A minibinder against a DUF3891 family protein from Cytophagales

The surface that the binder covered on this DUF3891 family protein from Cytophagales was made largely of loops, together with the N-terminal strands and a few helical side chains. The structures and binding outcomes described here were all computed, and none was measured.

Target sequence: MIVKAIPTGWEVIYQRAHGLLAAQLAHHWKWDEAPLYWTHTLLAIAEHDDGLAEAQSPHNLTEAGAPKHFMQLGYTPEQYRNVMEIASSKSRWNALMTSMHLTFLYSNTKEDKELLKFLEEQLEYQRVLLKGLNIQKHQAERMYYFVEWCDALSLLLCMDRVQPDQRKMEISQGPDGTFHQLWQGPTGELRVEPWPFKENKFVVDVEYRNLDQLQFESIKALSEGLQKAPVQVRKWKFAKS

Starting binder, 68 residues: MKIIKLEFKSEKEAEEAAKKLRKILKKEKKKSGGKLKNAKYRVVVYPEFYLEPGLEPIYYVLIDFSKE

Folding the sequences together gives this model.
Amino acid sequence: MIVKAIPTGWEVIYQRAHGLLAAQLAHHWKWDEAPLYWTHTLLAIAEHDDGLAEAQSPHNLTEAGAPKHFMQLGYTPEQYRNVMEIASSKSRWNALMTSMHLTFLYSNTKEDKELLKFLEEQLEYQRVLLKGLNIQKHQAERMYYFVEWCDALSLLLCMDRVQPDQRKMEISQGPDGTFHQLWQGPTGELRVEPWPFKENKFVVDVEYRNLDQLQFESIKALSEGLQKAPVQVRKWKFAKS
Amino acid sequence: MKIIKLEFKSEKEAEEAAKKLRKILKKEKKKSGGKLKNAKYRVVVYPEFYLEPGLEPIYYVLIDFSKE
Repeated sequence: MIVKAIPTGWEVIYQRAHGLLAAQLAHHWKWDEAPLYWTHTLLAIAEHDDGLAEAQSPHNLTEAGAPKHFMQLGYTPEQYRNVMEIASSKSRWNALMTSMHLTFLYSNTKEDKELLKFLEEQLEYQRVLLKGLNIQKHQAERMYYFVEWCDALSLLLCMDRVQPDQRKMEISQGPDGTFHQLWQGPTGELRVEPWPFKENKFVVDVEYRNLDQLQFESIKALSEGLQKAPVQVRKWKFAKS
Repeated sequence: MKIIKLEFKSEKEAEEAAKKLRKILKKEKKKSGGKLKNAKYRVVVYPEFYLEPGLEPIYYVLIDFSKE
């Protein structure tokens, strides 16, 4: 869950809802020609968090009884194996994109021997998948950088990282290695430079829920609170100028 | 409900501030006729993360004064 403290409690965006926002952003990208496995890539972006536990996990409350932000969670190799089992059942391409994402996220891990072993297994799996798909590593990496770019932009939006006063923030490298920057324009619409989208303007959205309680007695209480909470919609307008 | 949010640069500073605040609120609740006599209060330390790897979170002390 992506969790933000608000004056009335908590704003909660489910990890899978963030994935759908990332896919909306990906959908608007301008390609000169159809990229490799385009439809599968959109689905890999939308579903990249499938298999991760959310509100019903016993680890989703802090010691103080607050809902945990996903960045407070130490995901285990077991949870990542579940993510990979799901991705592998979809397609070899989705498995490749998801495996590359896991190795990107944990590329700097040095102290967890079980996680390091899992990442080594993923690198070998990626070699097998590349051979089976008959594609070169750099072709897959180009598409993975696109996946990561969409994920990074979606997280910037979900975590309210857009700065006031037209202050620019870096998103990530795109599929061609170009850095893109994000800021809020003078009328509140979002700008991206260089502009990578096929439309001059568009709207994306995410569903979220507000919890009106600072502390929860149990995982069951948190889960029930989320189920009862009215669904809200948050929107962002993107415009080239 | 209105949650008051205090910002700290470290978890240690936030936890120390939360501990001091809990002591103050306990003392104020003990006082007969004080404004906090029947108040329920909750004090929670909570991080706000940066997306950049290696950056330390901002830590909040969140305070709820509720009668429920």

At the start, the binder's first strand made a backbone hydrogen bond from I3 to target P7. On its second strand, Y46 lay against target W10 and A66 and hydrogen-bonded to target Q72 and the backbone of P67 and H69. The following loop set binder F49 against target H69, M71 and Q72, while L62, on the binder's third strand, met target A5, W10 and L214.

Trial 1 looked at binder substitutions M1→L, K2→M and F49→H, and the prediction was much weaker binding. No reliable pose emerged. Binder M1 had touched target D212, K2 had grazed target P7, and F49 had added a backbone hydrogen bond to target R161 to its ring packing. The more polar histidine may have replaced that ring poorly, though its effect was not isolated.

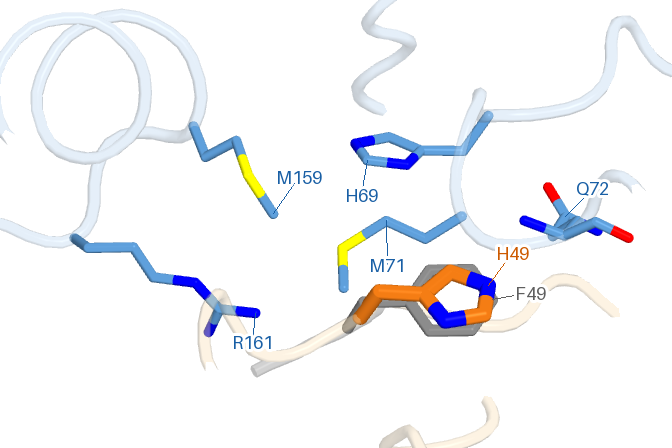
Binder F49→H, with the old side chain in gray, the new one in orange, and target H69, M71, Q72 and R161 in blue. The close-ups each come from a single predicted structure, whose polar contacts are dashed; the text counts only contacts that most of the models share.

In the K5→D and N38→E variant of trial 2, the binder's predicted hold on the target was far weaker. Binder K5 had only brushed target A5, and N38, in a loop, had no lasting contact. Both substitutions made the binder more negative, but those sparse contacts did not explain why it could no longer be placed reliably.

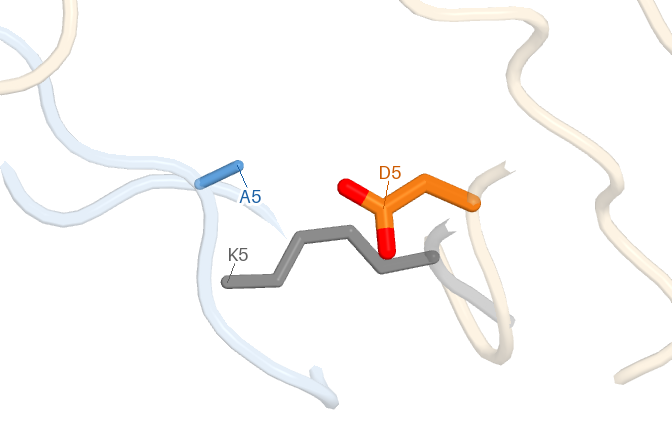
Binder K5→D beside target A5, overlaid on the earlier pose.

What E7→P and V44→M did in trial 3 was strengthen predicted binding. Binder position 7 stayed clear of the target. On the second strand, V44 had reached target L214 and Q215, and methionine kept both while adding W10, A64 and A66. Its longer, flexible chain plausibly filled that space better, although the proline may also have contributed. Some contacts lapsed, including a salt bridge from binder E48 to target R161. Both substitutions entered the working design.

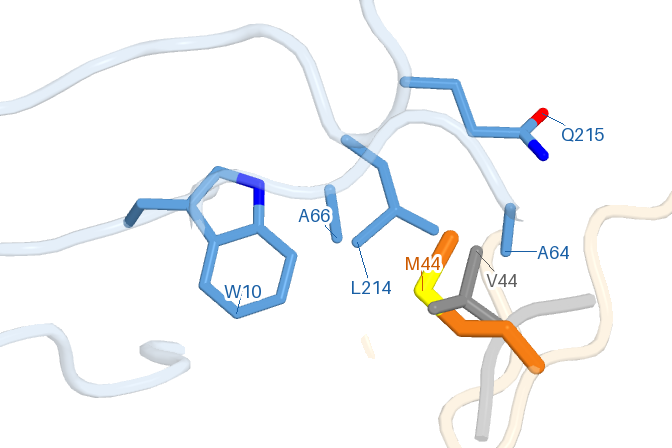
Binder V44→M among target W10, A64, A66, L214 and Q215.

Trial 4 examined M1→Q, Y46→R and L62→A, which were predicted to reduce binding sharply. The complex had no dependable arrangement. Binder Y46 and L62 had both rested on target W10, so exchanging one for a charged chain and trimming the other probably stripped packing from that tryptophan.

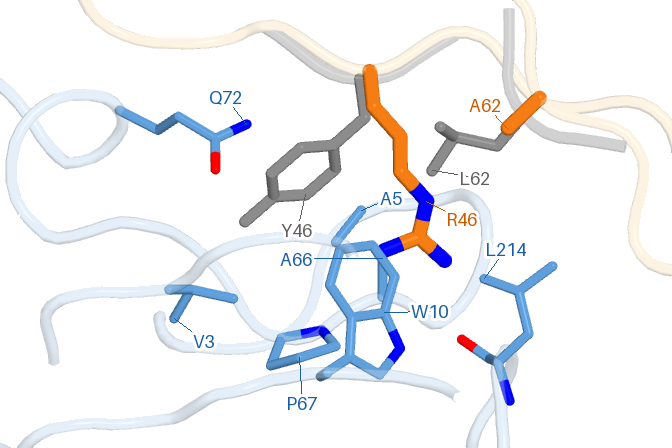
Binder Y46→R and L62→A on the earlier pose, near target A5, W10, A66 and Q72.

With L51→P and I58→T, in trial 5, the modelled hold was stronger. Proline kept the leucine's contacts with target L155, L156 and M159 and added R161, while binder position 58 remained off the interface. Binder Y50 and E52 also settled against target R161, as F49 lost its hydrogen bond there. Proline may have stiffened the loop in a useful shape, but it was not tested alone. Both substitutions were carried forward.

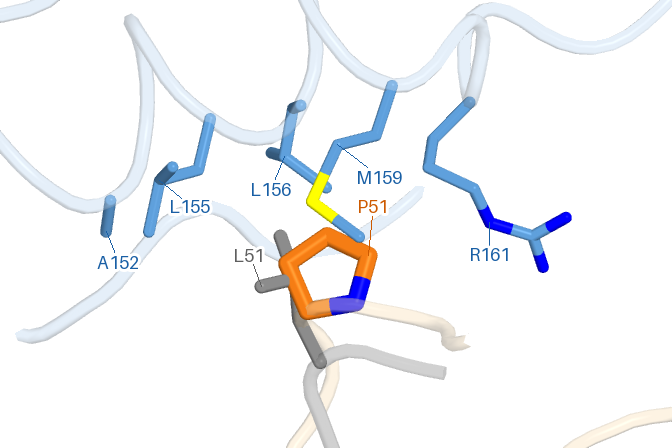
Binder L51→P with target L155, L156, M159 and R161.

The predicted effect of K2→I, P47→H and F49→I in trial 6 was to weaken binding greatly. Binder P47 and F49 had both leaned on target Q72, and the variant found no convincing pose. Losing the proline's constraint and the flat phenyl ring could each have disturbed the segment where the strand entered the loop.

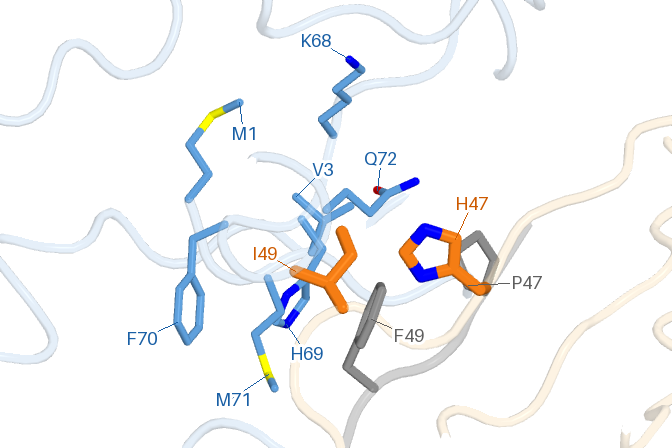
Binder F49→I and P47→H on the earlier pose, beside target H69, M71 and Q72.

Trial 7 looked at I4→L, E13→A and K20→A, and predicted binding was about the same. These positions, one in the binder's first strand and two in its helix, made no persistent target contact before or after, which fitted the result. The working design stayed as it was.

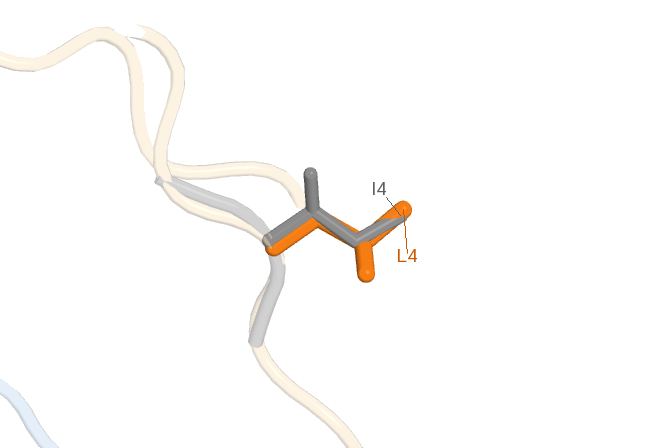
Binder I4→L, with no target residue near enough to draw.

In the F49→L and P51→Q variant of trial 8, the computed hold was much weaker, and the binder's placement became uncertain. Leucine kept position 49 hydrophobic but offered no aromatic face to target H69, M71 and Q72. Glutamine put a polar group where proline had met target L155, L156 and M159. Either could have caused the loss.

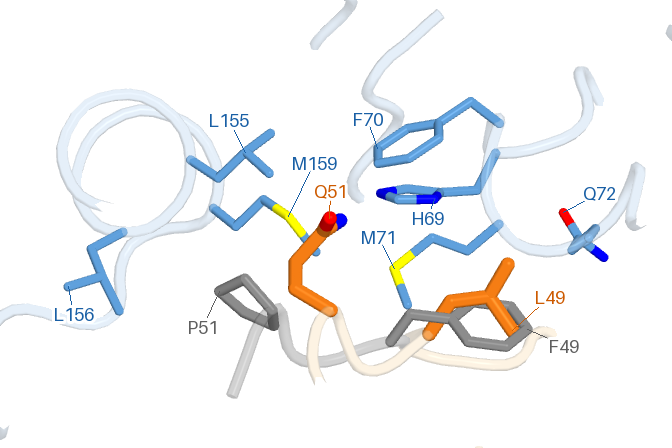
Binder P51→Q and F49→L on the earlier pose, with target H69, M71, L155 and M159.

What I4→L, E13→A and Y41→L did in trial 9 was improve predicted binding. None of these positions touched the target steadily, so the effect was presumably indirect. Binder K2 gained a backbone hydrogen bond to target P7 and binder L62 regained target L214, while binder M1 and R42 shed some packing. Comparison with trial 7 pointed toward Y41→L, on the second strand, but K20→A in that trial clouded the inference. All three joined the working design.

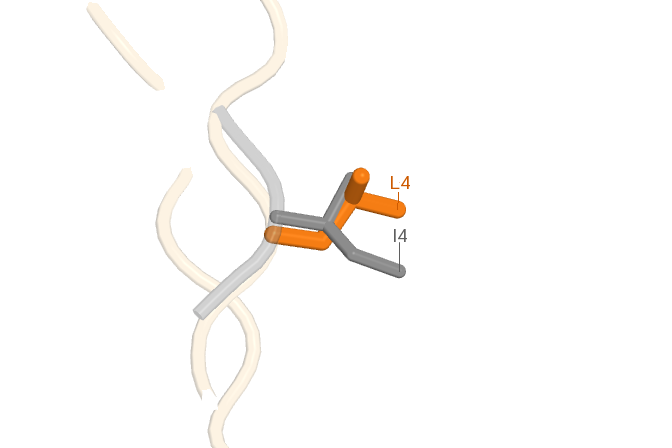
Binder I4→L, with no target residue in drawing range.

Trial 10 combined F49→S, P51→M and D64→M, and the prediction was a large drop in binding. No trustworthy pose remained. Binder D64 had only skimmed target L214, so the loop was the likelier cause: serine removed most of the side chain facing target M71 and Q72, and methionine released the proline's constraint.

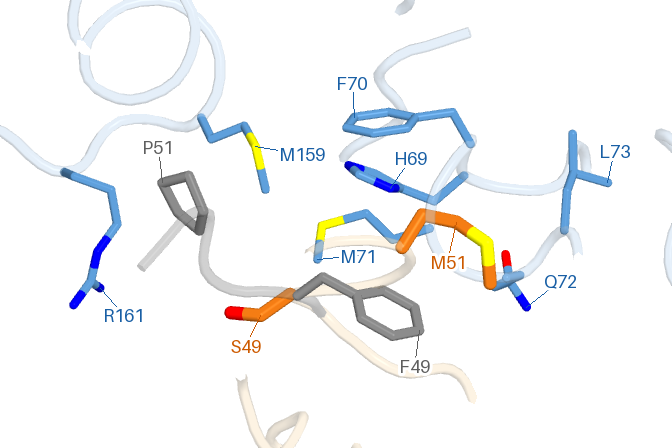
Binder P51→M and F49→S on the earlier pose, near target M71, Q72, M159 and R161.

With Y50→F, P51→G and L62→K, in trial 11, the expected hold was far weaker, and the binding position was unresolved. Binder Y50, beside target R161, lost only its hydroxyl. More probably, glycine loosened the loop and gave up its hydrophobic packing, or lysine brought an unwelcome charge to target A5, W10 and L214.

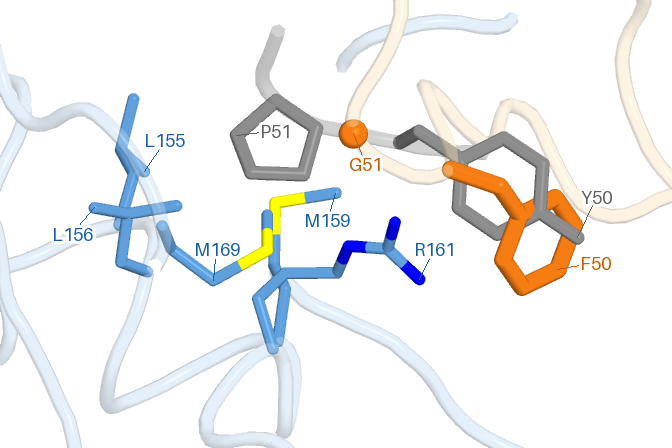
Binder P51→G and Y50→F on the earlier pose, with target L155, L156, M159 and R161.

What I3→F and M44→L did in trial 12 was weaken predicted binding. Phenylalanine kept the isoleucine's contacts and spread onto target T8, G9, D212 and Q213. Leucine held target A64, L214 and Q215 but lost W10 and A66. Its shorter reach may have been the cost, or the ring may have fitted awkwardly despite touching more of the target. Neither was kept.

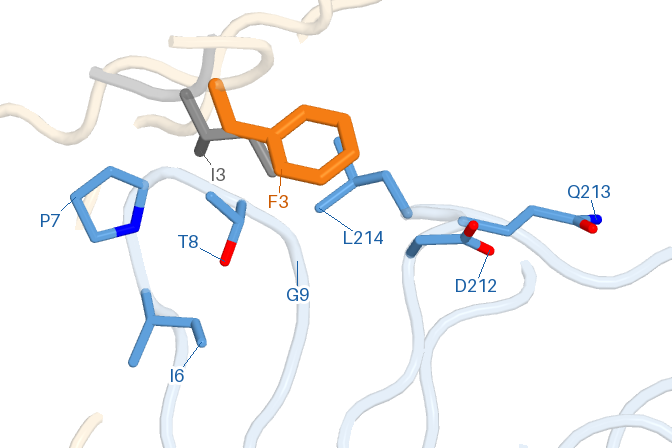
Binder I3→F among target P7, T8, G9, D212, Q213 and L214.

Trial 13 examined E48→R and F49→Y, which were predicted to reduce binding severely. The variant could not be placed with confidence. In the working design, binder E48 formed a salt bridge with target K4, which arginine would be expected to repel. Tyrosine kept the ring at binder position 49, so the charge reversal, the added hydroxyl or both may have been responsible.

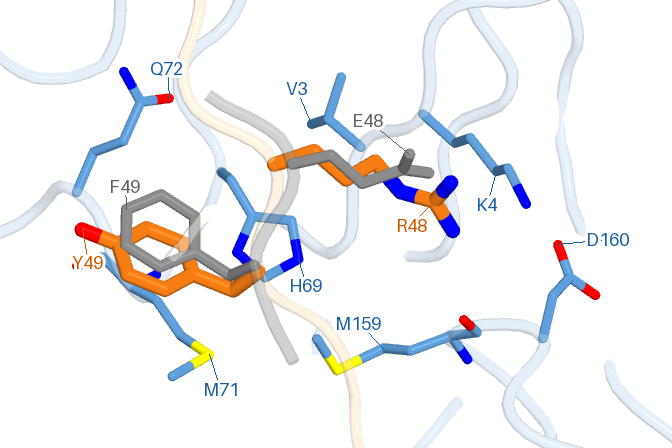
Binder F49→Y and E48→R on the earlier pose, beside target K4, H69, M71 and Q72.

In the Y46→S, E48→Q and E52→D variant of trial 14, the modelled hold was much weaker, with no settled pose. Serine was probably too short to reproduce the tyrosine's packing and hydrogen bonds. Glutamine also removed the charge paired with target K4, and aspartate shortened a side chain that had formed a salt bridge with target R161 and touched M169.

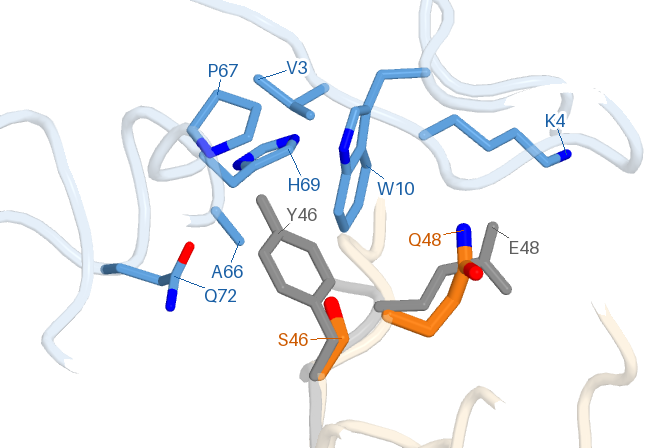
Binder Y46→S and E48→Q on the earlier pose, with target K4, W10, P67, H69 and Q72.

The computed effect of I3→T and M44→H in trial 15 was to weaken binding greatly and leave the pose in doubt. Binder I3 had lain against target P7 and L214, and M44 had spanned target W10, A64, A66 and L214. Both replacements were more polar, which likely suited these nonpolar neighbours badly.

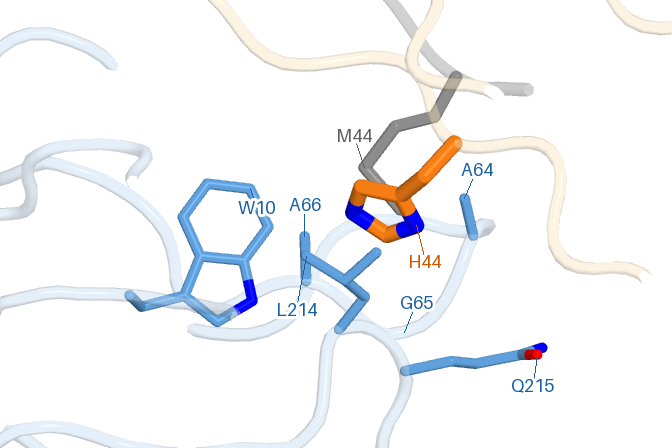
Binder M44→H among target W10, A64, A66, L214 and Q215.

Trial 16 looked at I3→M, Y46→K and F49→H, and predicted binding fell steeply. No credible pose was found. Lysine could not offer the tyrosine's ring to target W10 and A66, and histidine again made binder position 49 more polar. With binder I3 altered too, the damage could not be apportioned.

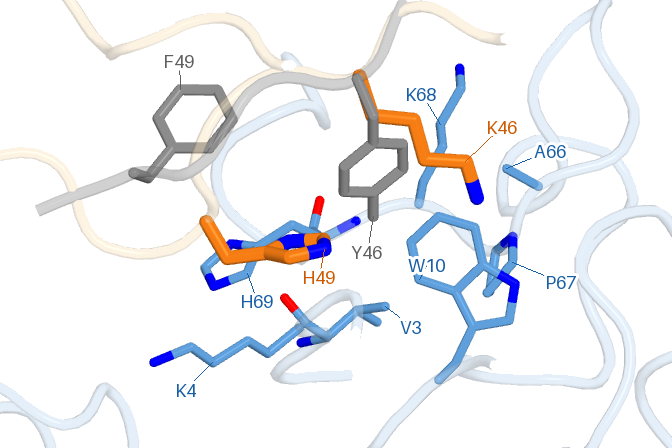
Binder Y46→K and F49→H on the earlier pose, near target W10, A66, P67 and H69.

With K2→R, E52→P and L62→A, in trial 17, the predicted hold was far weaker and the complex poorly defined. Binder K2 had bonded to target P7 through its backbone, which arginine could in principle preserve. The likelier costs were proline removing the salt bridge to target R161 and alanine falling short of target A5, W10 and L214.

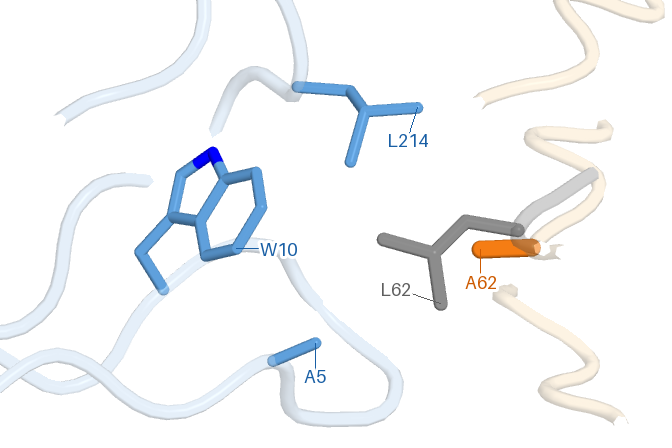
Binder L62→A on the earlier pose, facing target A5, W10 and L214.

What E48→Y and F49→V did in trial 18 was greatly weaken predicted binding, leaving no reliable placement. Tyrosine could not form the salt bridge with target K4, and the small, branched valine probably covered target H69, M71 and Q72 less well than phenylalanine had.

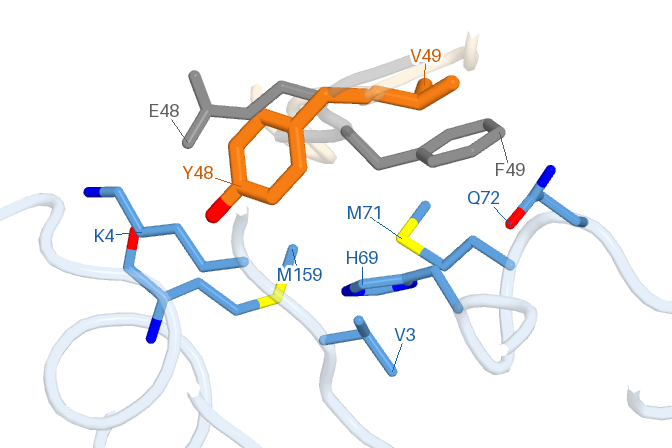
Binder F49→V and E48→Y on the earlier pose, beside target K4, H69, M71 and Q72.

The best design overall came from trial 9 and was predicted to bind far better than the start, with a confidently modelled interface. It carried I4→L, E7→P, E13→A, Y41→L, V44→M, L51→P and I58→T.

Final binder: MKILKLPFKSEKAAEEAAKKLRKILKKEKKKSGGKLKNAKLRVMVYPEFYPEPGLEPTYYVLIDFSKE

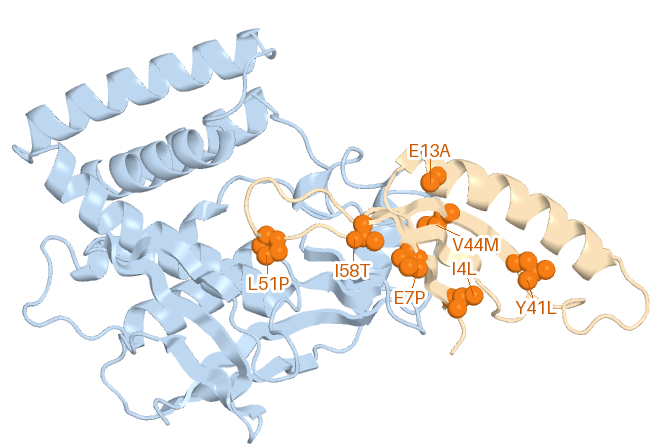
The final complex, with the target in pale blue, the binder in pale orange and side chains that differ from the start as orange spheres.

For this target, the predictions favored hydrophobic cover around its W10 and L214, supplied by binder isoleucine at 3, methionine at 44 and leucine at 62, with backbone hydrogen bonds from binder positions 2 and 3 to target P7. They favored tyrosine at binder position 46, where it both packed and hydrogen-bonded, and phenylalanine at 49 against target H69, M71 and Q72. Proline at binder position 51 suited the patch of target L155, L156 and M159, flanked by binder glutamates at 48 and 52 that paired with target K4 and R161.

The predictions disfavored variants with polar residues at binder positions 3 and 44, a small or charged residue at 62, or a replacement for either glutamate. Every variant that replaced binder Y46, F49 or P51 also fared far worse. Because substitutions always came in groups, each single-position preference remained an inference, but the designs with better predicted binding all kept Y46, F49 and L62 and added contacts around them.